The target is a phage protein.

Target sequence: MCSAYNEPSFSERVQCYISRKEEIEAEYKSKMKALNEEAAADIIANCPIKVGDVYVTESNNAWGVKRQYYKVAKLEANVDGTVVAYGYKRKLDKTWGKRDNIFMFVASIYNDFNIKKFTKVENYDS

Starting binder sequence: SEDQVKDFDPEEQILLLRFFITKDGQRVDDLEDELRASGSGRRRRELARQIAATRRRITRNTIRLIRVLMQ

Co-folded model of the target and the binder:
Amino acid sequence: MCSAYNEPSFSERVQCYISRKEEIEAEYKSKMKALNEEAAADIIANCPIKVGDVYVTESNNAWGVKRQYYKVAKLEANVDGTVVAYGYKRKLDKTWGKRDNIFMFVASIYNDFNIKKFTKVENYDS
Amino acid sequence: SEDQVKDFDPEEQILLLRFFITKDGQRVDDLEDELRASGSGRRRRELARQIAATRRRITRNTIRLIRVLMQ
């Protein structure tokens, strides 16, 4: 339907400003999300912790020294240089757990991705 | 699993809590974008519930972070 007037009303102009503001905000959010994803991917790529790596811890209790093995299943990172690794806990029969054996550990660029209390197992035979 | 955070030393707890707060903040942003685009009343209510739950988790983890920092 054609308008009798070519000029927008004041309320139409206000709605236009709102729409322009929303477009700018959407573009900003899109660019920030892309940057966060790029940075996280770069941090993971430069992290020495890799999916499939095996780590071991030792704990002492009344019954002796217990070793527990973990296999890295997933990595997540934030732009601040923090990486969280999620892993499968090894079962008593030395097969890898699934949902009921998930464990996590944290590392960051500021400590050269050192995982306290965990030692990487080189050349694991699994 | 937030229960595992207490098993870490204080430095690691700080890193984990900051990590979860940041990721949950990003999730709230994504959910709010989806809510703005949604026309379905049922979907909008579900999104609102998820946003509220995620914000409660941010608040809880922020309190935990402050407690660790005050030690």

All structures and binding changes described here are computed predictions, not experimental observations.

## Candidate 1

Does E12K/L16I help or hurt predicted binding? It hurts badly. In the parent, the best binder so far, E12 on the second helix lies against target V106 and K116, while L16 meets target V84, M104 and V106. The candidate cannot be placed reliably on the target. A positive charge beside a lysine and a side chain that branches closer to the backbone are both plausible causes.

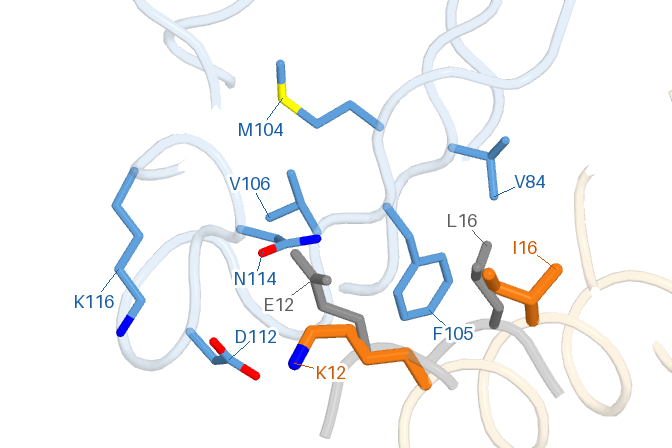
Binder substitutions E12K/L16I near target V84, M104, V106 and K116, with old side chains gray, new ones orange and target residues blue. Throughout, dashed lines are the polar contacts of just the one model drawn; the text counts only contacts that most of the models share.

## Candidate 2

Would ordering Q4D/A37Q give me a better predicted binder than I have now? No, a roughly equivalent one. On the binder's first helix, Q4 hydrogen-bonds to the backbone of target I102 and M104. D4 keeps the I102 bond and settles beside N101 as the pose shifts. Binder D9 trades its salt bridge from target K116 to K117, and binder position 37 makes no lasting contact either way. The parent stays.

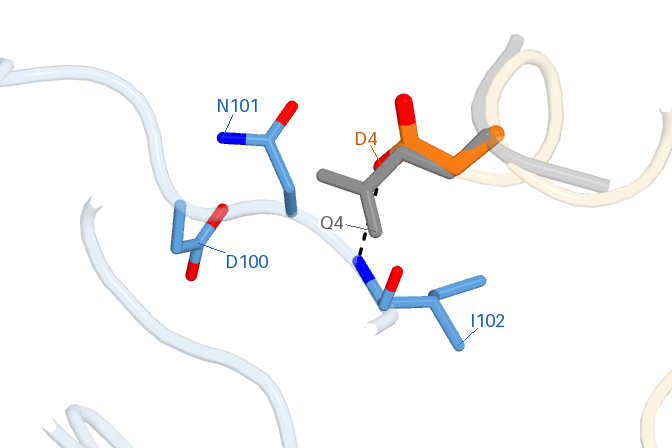
Q4D beside target D100, N101 and I102, with the old binder overlaid on the new pose.

## Candidate 3

Is the target predicted to be bound less tightly after F8L/F19L? Yes, far less tightly. Binder F8, in the loop between the first two helices, rests on target M104 and F105. Binder F19 spreads across the target's strand residues E76, A77, N78, T82 and V84. With leucines in both places, no dependable pose emerges. Leucine is still hydrophobic, so the broad, flat shape of one or both rings probably matters.

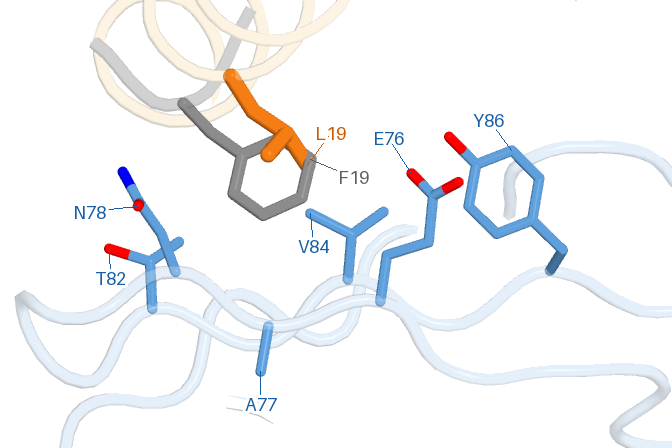
F19L among target E76, A77, N78, T82, V84 and Y86.

## Candidate 4

Which verdict describes the predicted binding consequence of E11P/F20M? Decline. Binder E11 forms a salt bridge with target K116, whereas the uncharged P11 leans on target F113. Binder F20 contacts target M104, but M20 finds no steady partner. The pose moves, and binder D9 also loses K116. The new contacts around target F113 and K117 apparently do not repay these losses.

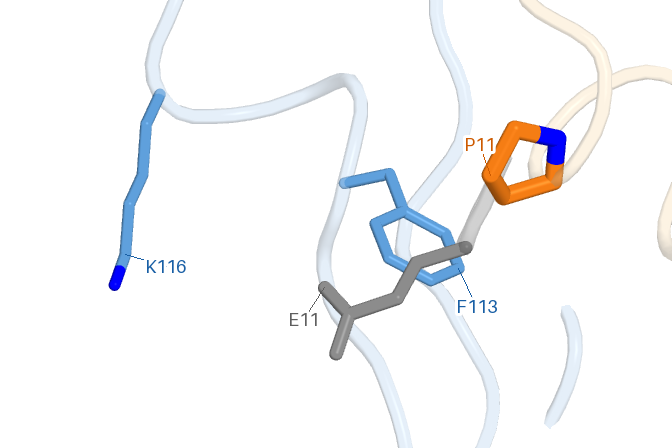
E11P near target F113 and K116.

## Candidate 5

Does L15I/D33S do anything to predicted binding at all? Yes, it strengthens it. Midway along the binder's contact patch, L15 touches target V106, while I15 nestles against the rings of target F105 and F113. Binder D9 and E12 now form salt bridges with target K117, as D9 and E11 leave K116. S33 gives up the bridge that binder D33 made with target K29. The fit of isoleucine against aromatic rings is a likely explanation, though the substitutions are not separated here. This candidate becomes the parent.

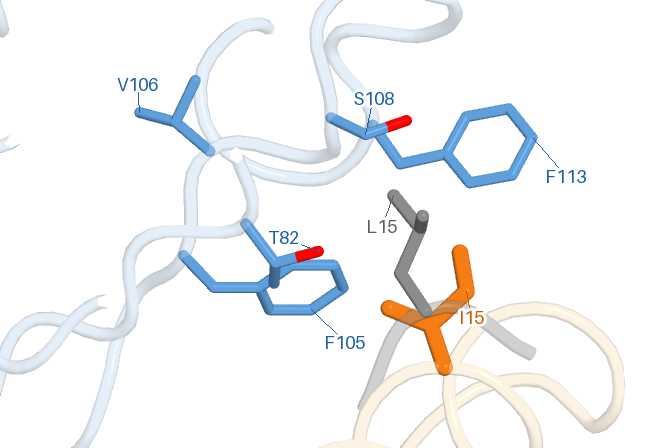
L15I near target F105, V106 and F113.

## Candidate 6

Is F19D/R36K expected to help or hurt? It hurts severely, leaving no trustworthy pose. Binder R36 sits near the like charge of target K29, and lysine keeps that charge. The change at binder position 19 is more drastic: a small acid replaces the ring covering target A77, T82 and V84, right beside the acidic E76. Lost hydrophobic contact and charge repulsion could both contribute.

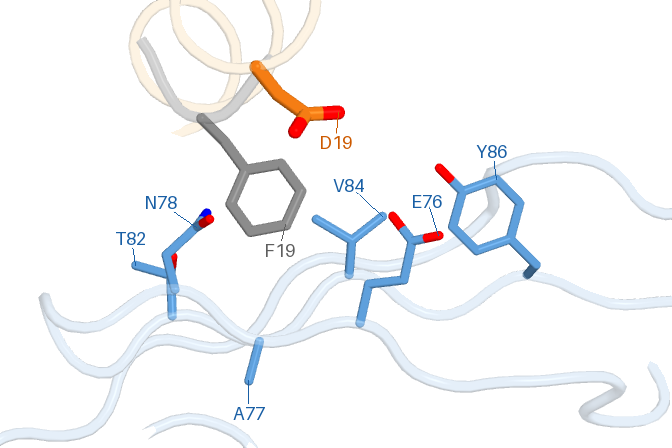
F19D among target E76, A77, N78, T82 and V84.

## Candidate 7

Would ordering E12S/L16A get me a better binder, by prediction? No, a much worse one. Binder E12 lies along target F105 and F113 and pairs with K117, and binder L16 also presses on F105. Serine and alanine only graze target V106, and the bridge from binder D9 to K117 disappears too. These short side chains seem unable to reach the surface their predecessors cover.

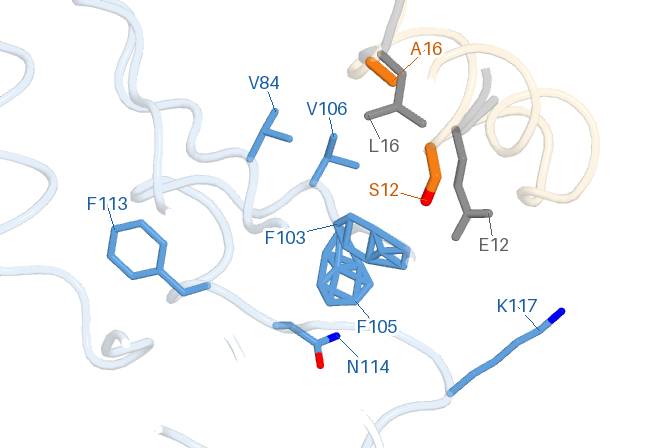
E12S/L16A near target F105, V106, F113 and K117.

## Candidate 8

Will the modelled binder hold the target less tightly after E12N/I15L? Yes, less tightly. Binder N12 and L15 both end up on target V106 in a shifted pose, abandoning F105 and F113. Neutral asparagine cannot keep the salt bridge to target K117, and binder D9 loses its own. The contacts resemble those of the starting design, which suggests that the acid at 12, the isoleucine at 15, or both support the parent's arrangement.

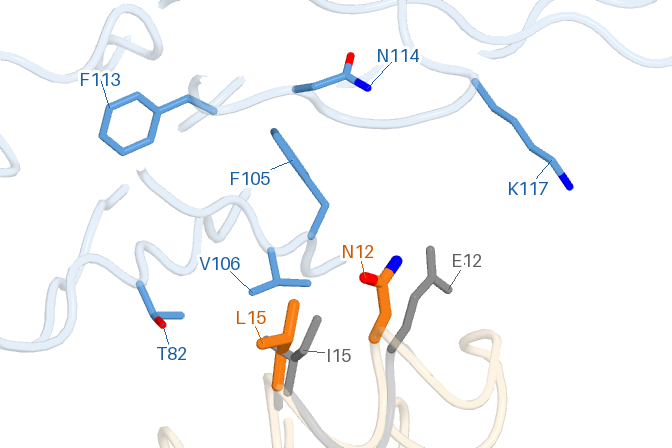
E12N/I15L near target F105, V106, F113 and K117.

## Candidate 9

What is the computed effect of F20I/D29E on binding? Decline. Binder F20 only brushes target Y86, and I20 only brushes target I102. The clearer change lies farther along the helix, where binder D29 forms a salt bridge with target K29. E29 makes no stable contact, and binder E32 loses its bridge to the same lysine. Keeping the charge does not guarantee keeping the pairing.

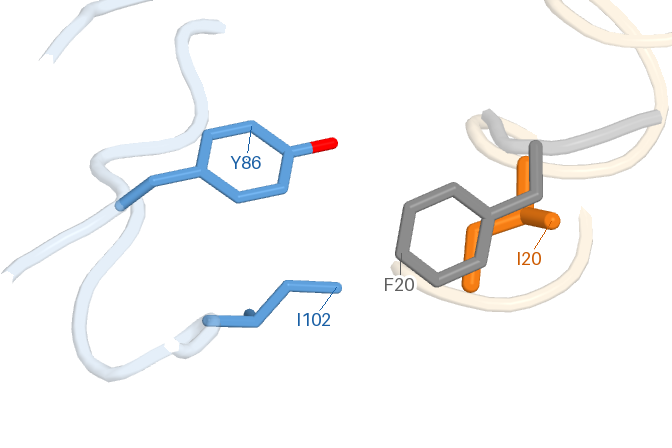
F20I near target Y86 and I102.

## Candidate 10

Does Q4D/E11D change predicted binding at all? Not really, it is about neutral. Like Q4, binder D4 touches target N101 and I102 and hydrogen-bonds to the I102 backbone. Binder position 11 leaves target F113 and, as aspartate, sits near the negative target D112, as does binder E12. Meanwhile binder I15 gains contact with target Y110 and D112. Added contact may offset the repulsion, and the parent is retained.

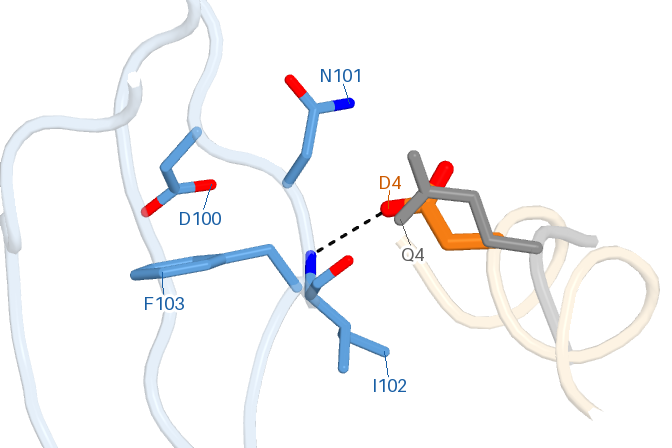
Q4D beside target N101, I102 and F103.

## Candidate 11

Should F19V/D29E help or hurt, according to the prediction? It hurts greatly, and the binder has no reliable placement. Valine is probably too small to span the target surface from E76 to V84 that binder F19 covers. D29E also alters a binder partner of target K29, but candidate 9 carries that substitution with a smaller loss, which points toward position 19.

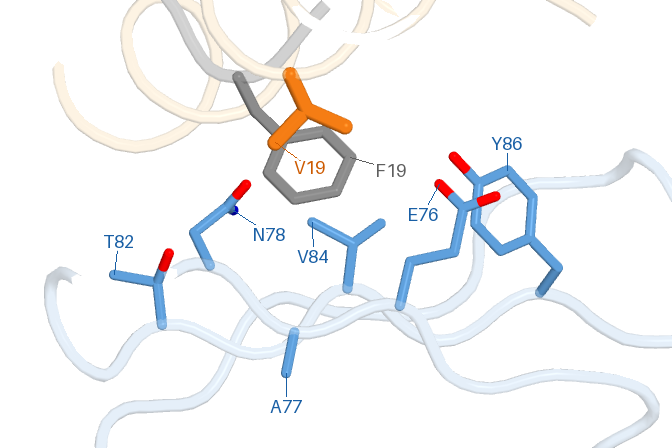
F19V among target E76, A77, N78, T82 and V84.

## Candidate 12

If I ordered Q4D/V5I, could I expect a better binder than the parent? Yes, a better one is predicted. Binder D4 keeps the contacts of Q4 with target N101 and I102 and adds a salt bridge to R99. Binder I5 lightly touches target I102, where V5 had no steady contact. Farther away, binder F20 settles on target Y86, binder K23 meets E76, and binder Q26 hydrogen-bonds to N78. Both earlier candidates containing Q4D are neutral, so I5 or the combination may be what counts. Both substitutions carry forward into the new parent.

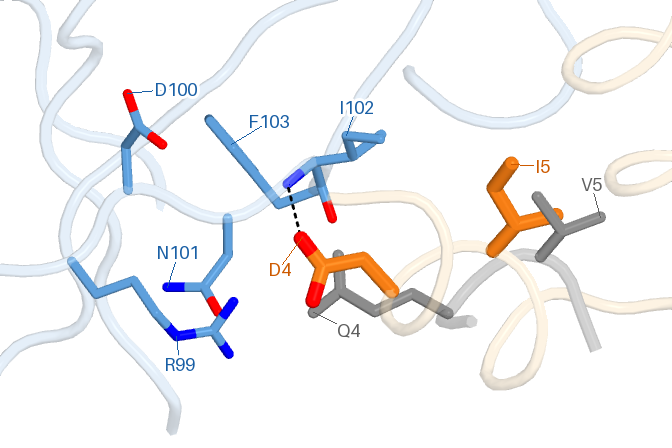
Q4D/V5I beside target R99, N101 and I102.

## Candidate 13

Is a looser hold on the target predicted after D4L/F19Y? Yes, a looser one. Binder L4 still touches target N101, but its nonpolar side chain can supply neither the R99 salt bridge nor a hydrogen bond to I102. Binder Y19 keeps most of the phenylalanine's footprint but loses target E76. Binder L16 and F20 also come away from target V84 and Y86. Either substitution could be responsible.

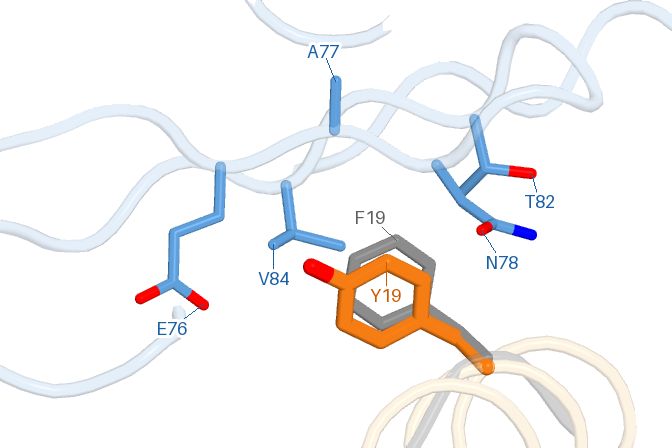
F19Y among target E76, A77, N78, T82 and V84.

## Candidate 14

What verdict sums up the modelled binding of S1E/F19Y against the parent's? Decline. At the binder's tip, S1 skims target R99 and I102, while E1 has no lasting contact. Binder Y19 loses target E76 and A77, and binder D4 lets go of N101 and I102. Both tyrosine candidates lose E76 and fare worse, suggesting that the extra hydroxyl fits poorly, although neither tests it alone.

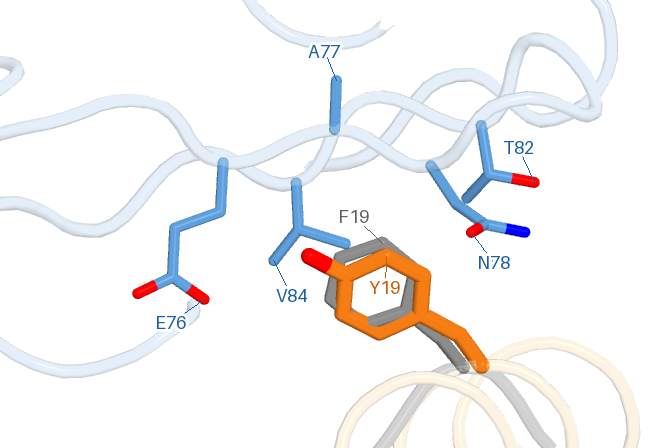
F19Y near target E76, A77, N78, T82 and V84.

## Candidate 15

Does D24G/A37Q have any effect on computed binding? Yes, it strengthens it. Neither position on the binder's second helix touches the target steadily, before or after. Elsewhere, binder I15 gains target Y110 and D112, binder E12 approaches the like charge of D112, and binder K23 loses contact with N78. These contacts do not clearly explain the gain. This candidate takes over as the parent.

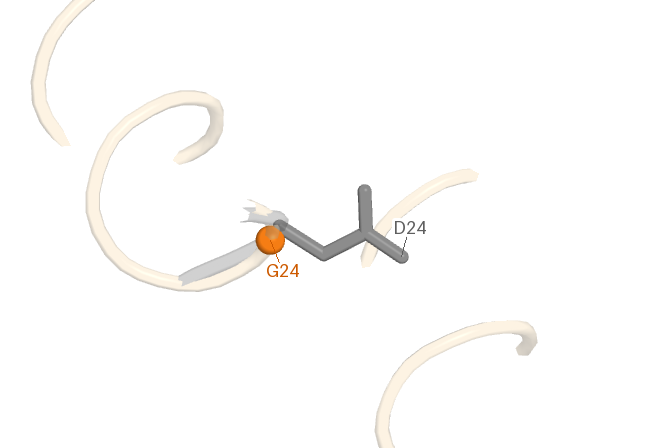
D24G, with no target residue close enough to be drawn.

## Candidate 16

Does the prediction have F8L/R36S helping or hurting? Hurting, by a wide margin. Binder F8 sits against target I102, F103 and F105, but L8 holds none of them. The pose shifts, and binder D4 detaches from target N101 and I102. Binder R36 merely grazes target A26, so S36 gives up little direct contact. The ring at position 8 therefore seems to anchor this end of the binder, consistent with candidate 3.

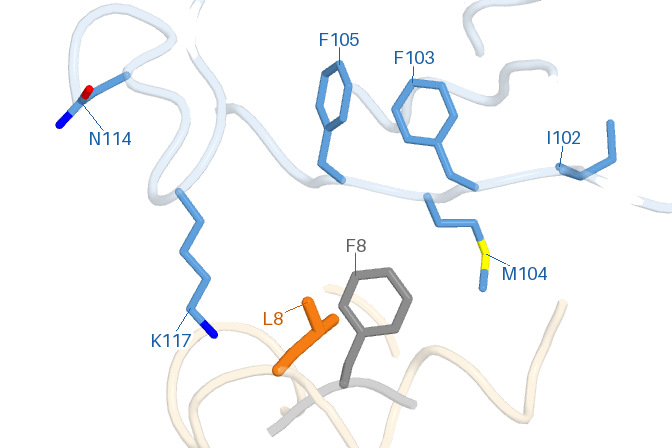
F8L near target I102, F103, M104 and F105.

## Candidate 17

Would an order for E2I/L16I bring me a better binder, as modelled? No, a far worse one. Binder position 2 loses only a faint touch with target I102. Binder L16 spans target V84 and F105, whereas I16 contacts I102 and F105. Binder D4 and E12 lose their hydrogen bonds to target I102 and N114, respectively. L16I also appears in the large loss of candidate 1, so leucine's shape probably matters here.

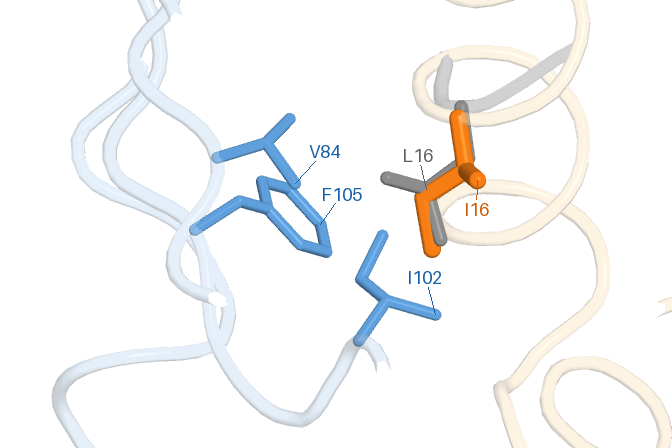
L16I near target V84, I102 and F105.

## Candidate 18

Is the target expected to be bound less tightly after I15F/R18Y? Yes, less tightly. Binder F15 keeps target F105 and A107 but exchanges Y110 and D112 for T82 and F113. Binder position 18 goes from glancing contact with target Y110 to glancing contact with D80. Binder E12 is no longer close to the negative D112, yet that relief does not yield a gain. The larger ring may suit this site less well than isoleucine.

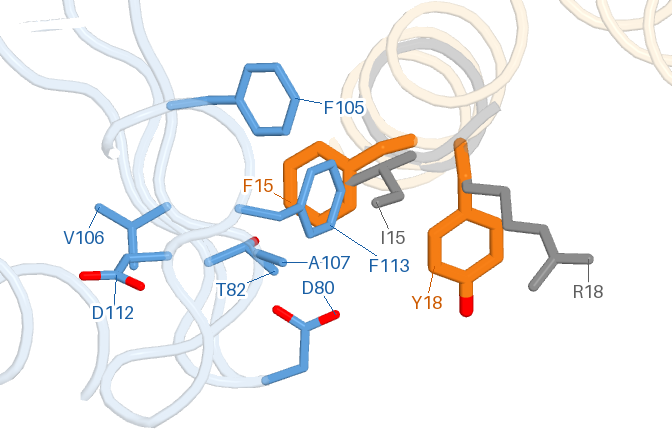
I15F/R18Y near target D80, T82, F105, A107, D112 and F113.

## What this target wants

The best design is candidate 15, which combines Q4D, V5I, L15I, D24G, D33S and A37Q. It is predicted to bind far better than the starting design, with a confidently modelled interface.

Final binder sequence: SEDDIKDFDPEEQIILLRFFITKGGQRVDDLESELRQSGSGRRRRELARQIAATRRRITRNTIRLIRVLMQ

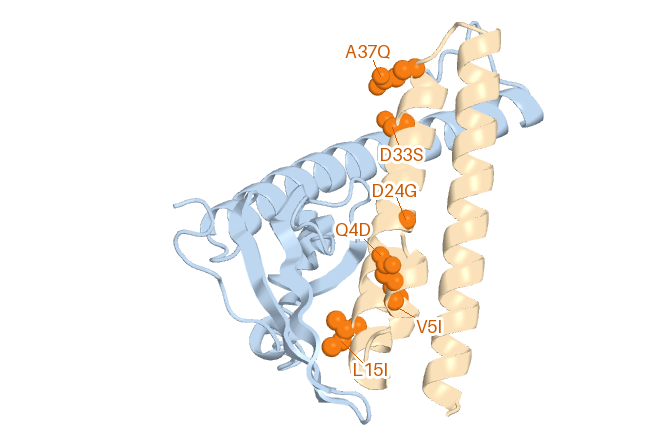
The final complex, with the target pale blue, the binder pale orange and side chains that differ from the start shown as orange spheres.

The predictions favor a hydrophobic center with closely matched shapes. Binder F8 covers target I102, F103 and F105, and binder F19 covers the strand surface formed by E76, A77, N78, T82 and V84. Between them, the binder does best with isoleucine at 15, against target F105, A107 and Y110, and leucine at 16, against V84 and F105. Binder F20 extends the patch to target Y86 and I102.

Around that center, they favor polar side chains that reach specific partners. Binder position 4 suits aspartate or glutamine, hydrogen-bonding to the target's I102 backbone. Acids at binder positions 9 and 12 pair with target K117, and E12 also hydrogen-bonds to N114. Binder K23 and Q26 hydrogen-bond to the target's A77 backbone and to N78, respectively, while binder D29 and E32 pair with target K29.

Since every candidate changes a pair of residues, blame for any one substitution remains an inference. Still, the predictions argue against replacing the binder's rings at 8, 19 or 20, removing the acid at 12, or shortening or reshaping L16. Even conservative swaps, such as leucine to isoleucine at 16 or phenylalanine to tyrosine at 19, repeatedly accompany weaker predicted binding.